A helical minibinder against a Desulfovibrio pentapeptide repeat protein

The starting design is an 89-residue minibinder that lays its third and fourth helices across loops of its target, a pentapeptide repeat protein from Desulfovibrio. All structures and outcomes here are computed, not measured, and real binding may differ.

Target sequence: MVAWSIMIGNHFRRDSMSHQHSHPQSMAGKNFANASLAGKDFRGVELRGANFAGADLRGADLELADLAGANLVNAELTKANLSWANLAGAALNEADLSGADLREARLNGAILENALLDGANLTSASLRGADLSGASLRDACLEGAWLDGVTGLSDK

Starting binder sequence: DRLEELREEVIELAKEVDEKEAAEKILEKLREFASEVVNPEVTEYIMELVKREVEDLMEEAGDAGDAERLADRAFKFFERALRRFGEEE

The two are predicted to dock like this:
């Protein structure tokens, strides 16, 4: 019976995050792989190194969240709010960030290889040292973005 | 008005020679402002976010940091957090 309790635990973690009223809860290193998290409220949450591989985060509110070094490979982040988020060193390979709000986000050294950023708002984001090889940026806004050392952008 | 005055104070504190001393004074000033606008629980929530952002910005800048630019970024981050979490008050 222990195995069923473990399988249910993912729902448990999703719910507890939406009702935080005190100090920012740390979810650093937590495993959310393949989780159903569309529309969830992660505002200001510490998620350093968390595993969101393949997770459904469509429309999630990650404003001001700390996702440094997080694994977001293959994550679905369409129309997510990532404004002011820290994504430094995050793995976003093949992630779908279409229409995401990344205004003022820090993506320093992030790996965005083959990511979809169509229509994303990257206004004033920092992409210093990011790898955009193979990424799609159709209709993305890069006004004011910091692009020093970016790989893969010149083909765009 | 009050936010612009705070911004000017934060920028002035960034001119301290010791980066750690400047950061501590900036965080103290921001906390003081927040405590006058939102309740203590929300104040601490915002200041935990701001402290992490300031620490990361200082680490990212290293020796080449522009203290005034870093202070301005910290203030804008604080203002955004205050607006986002202060609205629930």

On binder helix 3, E53, D56 and E60 gather around target R106, R52 pairs with target D66, and Y45 rests against target P24. Binder helix 4 covers target L64 and W84, and its R73, R80 and R84 form salt bridges with acidic target side chains. Each variant is made from the best design so far, called the reference, and compared with it.

R31→G and K76→R together are predicted to strengthen binding. Binder position 31, in helix 2, makes no lasting contact with the target in either form. At position 76 in helix 4, arginine lies against target W84 as lysine does and adds a salt bridge to target E104, while the binder changes its seating. Arginine's longer reach plausibly explains the gain, although neither substitution is tested alone. This variant becomes the reference.

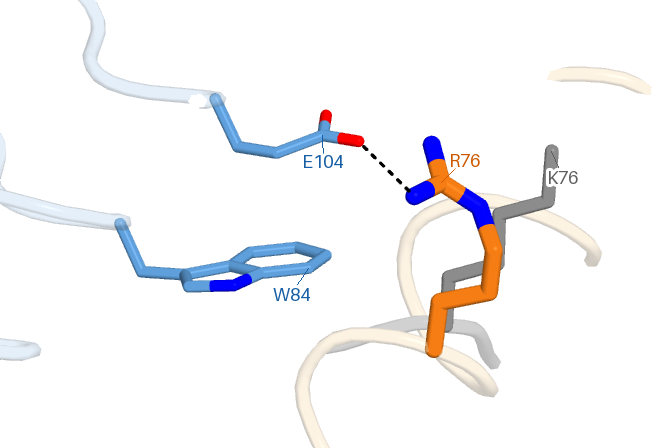
K76→R beside target W84 and E104, with the old side chain in gray, the new one in orange and target residues in blue. The close-ups each come from a single predicted structure, whose polar contacts are dashed; only those that persist from model to model count as bonds in the text.

R80→H leaves predicted affinity about level. On helix 4, histidine keeps arginine's contact with target L64 and W84, and replaces the salt bridge to target E63 with a hydrogen bond. A flat, polar side chain seems sufficient here, even without a full charge. The reference keeps R80.

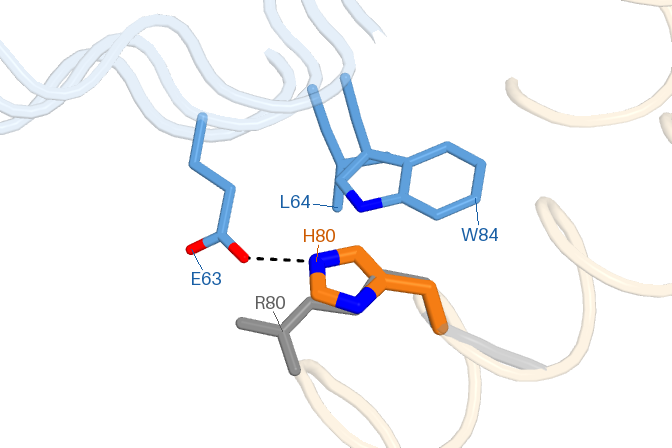
R80→H near target E63, L64 and W84, with the old binder overlaid on the new pose.

E88→K makes no appreciable difference in silico. The glutamate, in a loop at the binder's end, only grazes target R43. Lysine puts a positive charge near that arginine, and binder R84 stops leaning on it. Both changes appear tolerable, but the substitution is not kept.

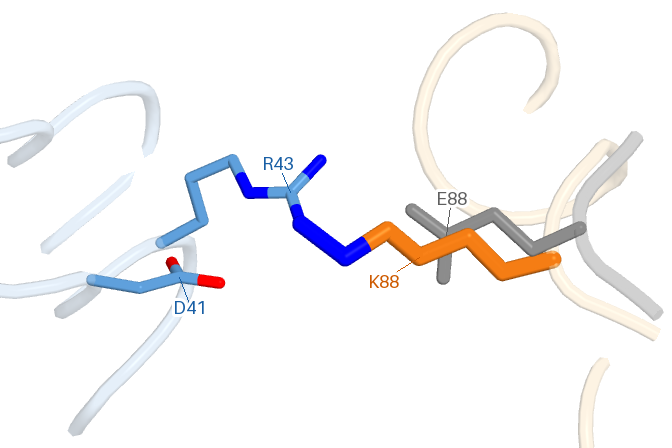
E88→K with target D41 and R43, the old binder superimposed on the new pose.

With Y45→P, the design is about as likely to bind, by the model. The helix 3 tyrosine touches target P24 and hydrogen-bonds to the backbone of target R43 and G44. Proline gives up all of this, while the binder resettles and its R73 gains packing against target E104. Either the tyrosine contributes little or the new position compensates for its loss. The reference is unchanged.

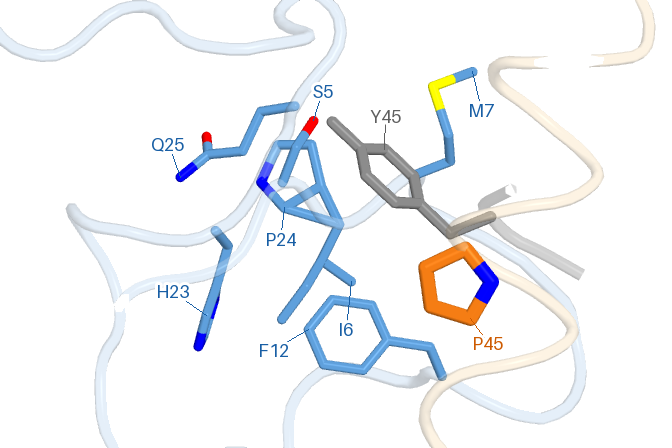
Y45→P with target residues including H23, P24 and Q25.

Combining Y45→L with F85→E is predicted to diminish binding. Leucine retains contact with target P24 and reaches target W4, but lacks tyrosine's hydrogen bonds. On helix 4, phenylalanine sits against target R43 and L64, whereas glutamate meets target A3 instead. As the binder moves, its R73 comes off target W84 and its R84 off target L64. Since position 45 tolerates even proline, swapping a hydrophobic ring for a charge at 85 is the likelier cause. Neither substitution is kept.

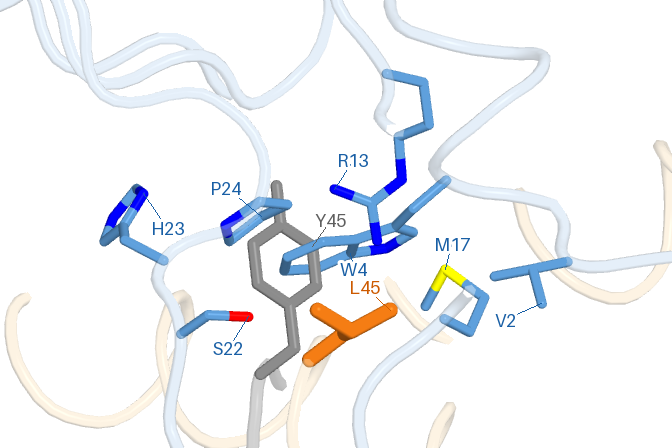
Y45→L with target residues including W4, S22, H23 and P24.

With E41→T and R73→K, predicted affinity falls sharply. In helix 3, threonine only brushes target S22, against which glutamate rests. In helix 4, lysine preserves arginine's salt bridge to target E104 and the hydrogen bond to its backbone, and is no longer close to target R106. However, it loses contact with target W84, and the binder sits differently. Arginine's flat guanidinium group may suit the tryptophan ring better than a compact amine, though position 41 could share the blame. The reference stands.

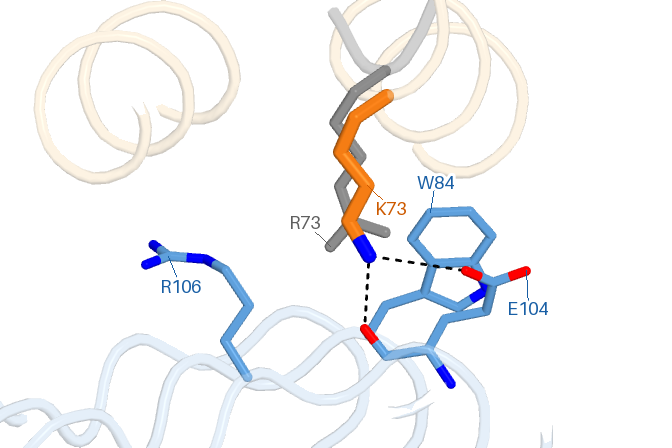
R73→K beside target W84, E104 and R106.

The variant carrying Y45→H and R52→Y, both in helix 3, underperforms in silico. Histidine still meets target P24 but makes none of tyrosine's hydrogen bonds to the target backbone. Binder R52 lies along target E46 and pairs with target D66, whereas tyrosine, in the repositioned binder, merely skims target R48. Losing a positive charge beside two acids is a reasonable explanation, though it is not isolated. Both substitutions are dropped.

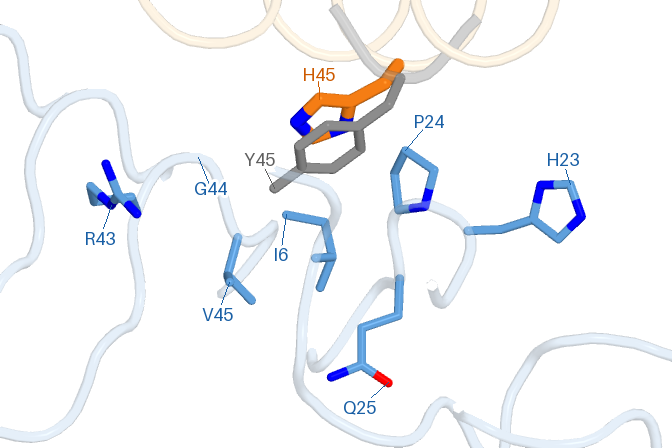
Y45→H with target residues including P24, R43 and G44.

E44→L with R52→K is predicted to leave binding much as it is. On helix 3, leucine finds target I8, where glutamate has no regular partner. Lysine gives up the salt bridge to target D66 for one to target E46, and avoids arginine's closeness to target R48. This fits the idea that position 52 benefits from a positive charge paired with either acid. The pair is not adopted.

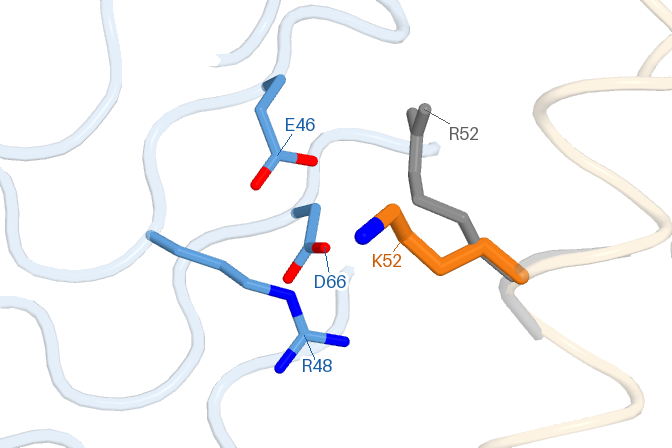
R52→K near target E46, R48 and D66, with the old binder overlaid on the new pose.

E53→I and E89→N together perform on a par with the reference in silico. Binder loop position 89 has no consistent target partner either way. On helix 3, isoleucine forfeits the salt bridge to target R106 and makes only glancing contact with it and target N86. The binder rearranges: its D56 loses bonds to target R48 and N86, its R52 moves from target E46 to R48, and its Y45 and L70 pick up target S22 and W146, respectively. The new packing may offset the lost polar contacts. Neither substitution goes forward.

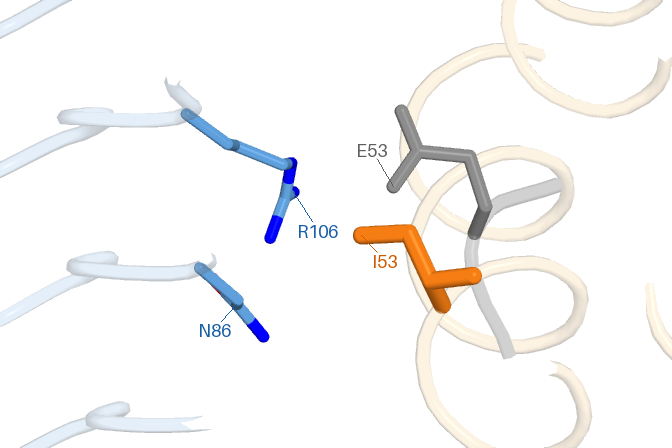
E53→I beside target N86 and R106.

E41→I with R73→F is predicted to weaken binding greatly. Isoleucine touches target H21 as well as S22, in an altered binding position. Phenylalanine lies against target W84 and R106 but cannot make arginine's salt bridge or hydrogen bond to target E104. Contact with the tryptophan alone may therefore be insufficient, although binder E41 again changes at the same time. The reference retains E41 and R73.

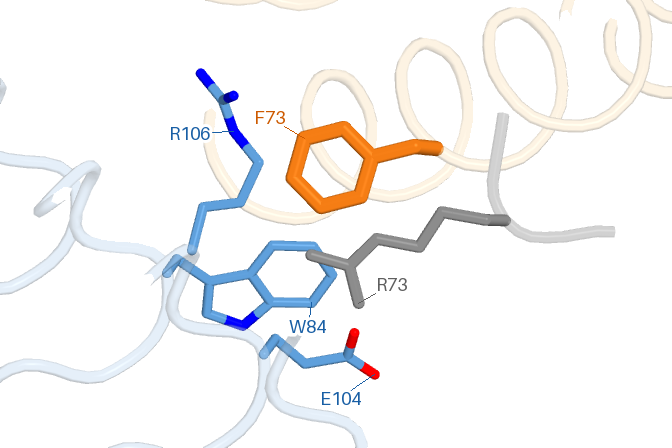
R73→F beside target W84, E104 and R106.

R84→V is predicted to boost binding greatly. This helix 4 arginine forms salt bridges with target D61 and E63 and a backbone hydrogen bond with target R43, but also brings its own positive charge close to that of R43. Valine loses those polar interactions and keeps the packing against target R43 and L64, as the binder finds a new fit. Relief of repulsion, and a small rigid side chain in place of a long flexible one, may outweigh the lost salt bridges. The gain belongs to this single substitution, and the variant becomes the reference.

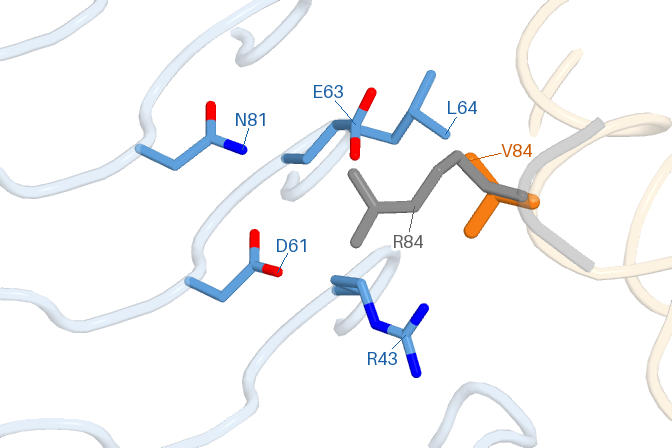
R84→V among target R43, D61, E63, L64 and N81.

L57→M and R73→Y make the design less likely to bind, by the model. On helix 3, methionine rests against target R106 just as leucine does. Tyrosine contacts target W84 and R106 and keeps the hydrogen bond to the backbone of target E104, but has no charge for the salt bridge. The binder moves, bringing its R69 onto target W146 and breaking the pairing of its D56 with target R106. The missing salt bridges probably account for the decline, and neither substitution is kept.

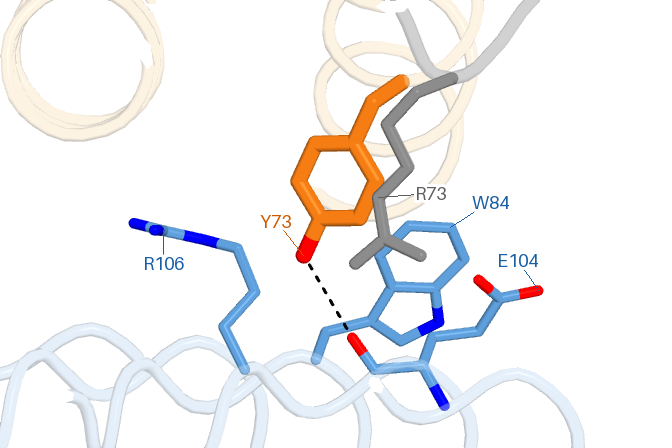
R73→Y beside target W84, E104 and R106.

After R69→Y, predicted affinity holds roughly steady. This helix 4 position has no persistent target contact in the reference, and tyrosine creates none, although the binder's placement changes. It appears peripheral, and the reference keeps arginine.

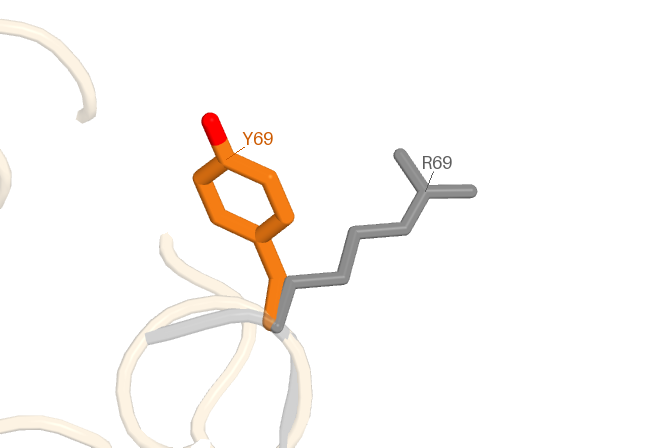
R69→Y with the old binder overlaid on the new pose and no target residue near enough to draw.

Predicted affinity falls with N39→S and R73→H. Binder loop position 39 does not engage the target in either form. Histidine, in a displaced binder, touches target R106 but loses arginine's interactions with both W84 and E104 of the target. That loss is the likelier cause, though an indirect effect of the loop cannot be excluded. The pair is discarded.

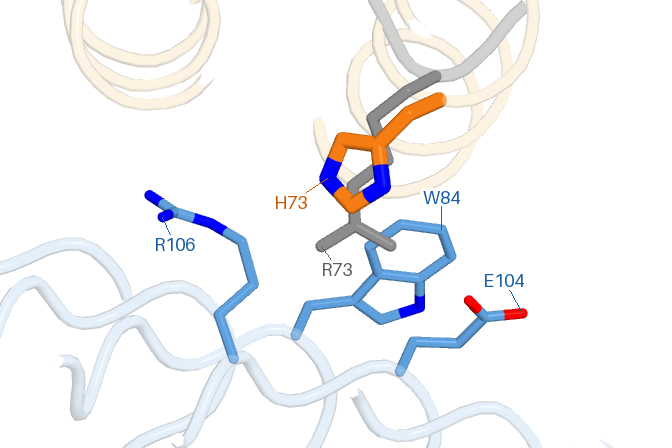
R73→H beside target W84, E104 and R106.

E88→N is essentially neutral in silico. The binder adjusts its position, but neither side chain in this loop holds on to the target, which suggests that the charge here matters little. The reference stays as it is.

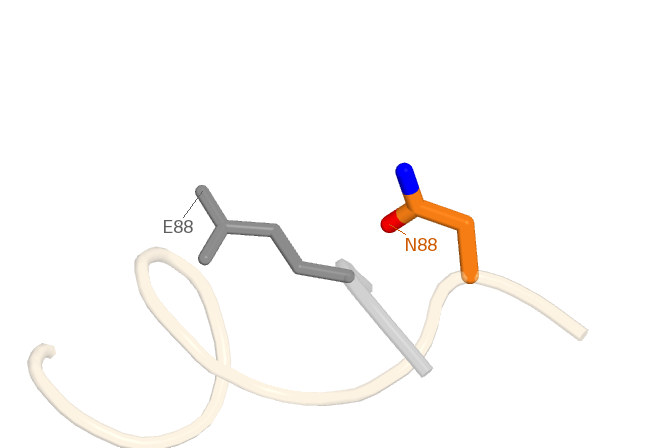
E88→N with the old binder superimposed on the new pose and no target residue within drawing range.

The best design overall carries R31→G, K76→R and R84→V. It outperforms the starting design in silico by a wide margin, and its interface is predicted with confidence.

Final binder sequence: DRLEELREEVIELAKEVDEKEAAEKILEKLGEFASEVVNPEVTEYIMELVKREVEDLMEEAGDAGDAERLADRAFRFFERALRVFGEEE

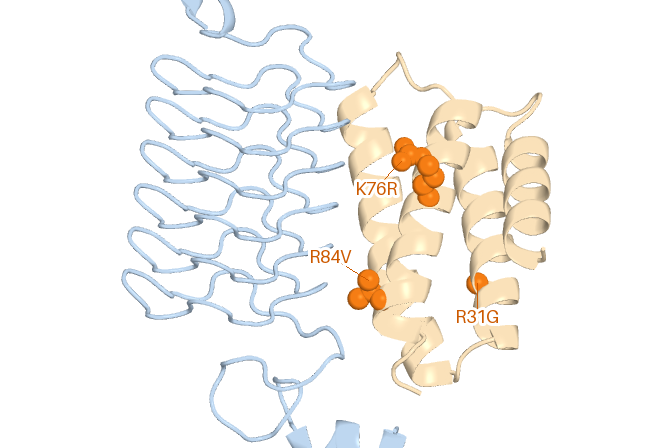
The whole final complex, with the target in pale blue, the binder in pale orange and side chains that differ from the start as orange spheres.

The predictions favor a binder whose helix 4 covers target L64 and W84 while reaching the acids beside them. Arginine suits binder positions 73 and 76, where it can lie on target W84 and pair with target E104 at once. Every variant replacing binder R73 fares worse, although each also carries a second substitution. Binder F77, V84 and F85 supply hydrophobic contact, and position 80 accepts arginine or histidine facing target E63. On helix 3, the favored design surrounds target R106 with binder E53, D56, L57 and E60, though E53 appears replaceable, and holds a positive residue at 52 near target E46 and D66. Binder positions 45, 69 and 88 each tolerate a very different side chain.

The clearest thing to avoid, by the model, is arginine at binder position 84 next to target R43, where a small nonpolar valine does far better despite making no salt bridge. Paired substitutions also argue, less directly, against lysine or an aromatic ring at binder position 73, an acid at 85 and tyrosine at 52, and suggest caution in replacing binder E41.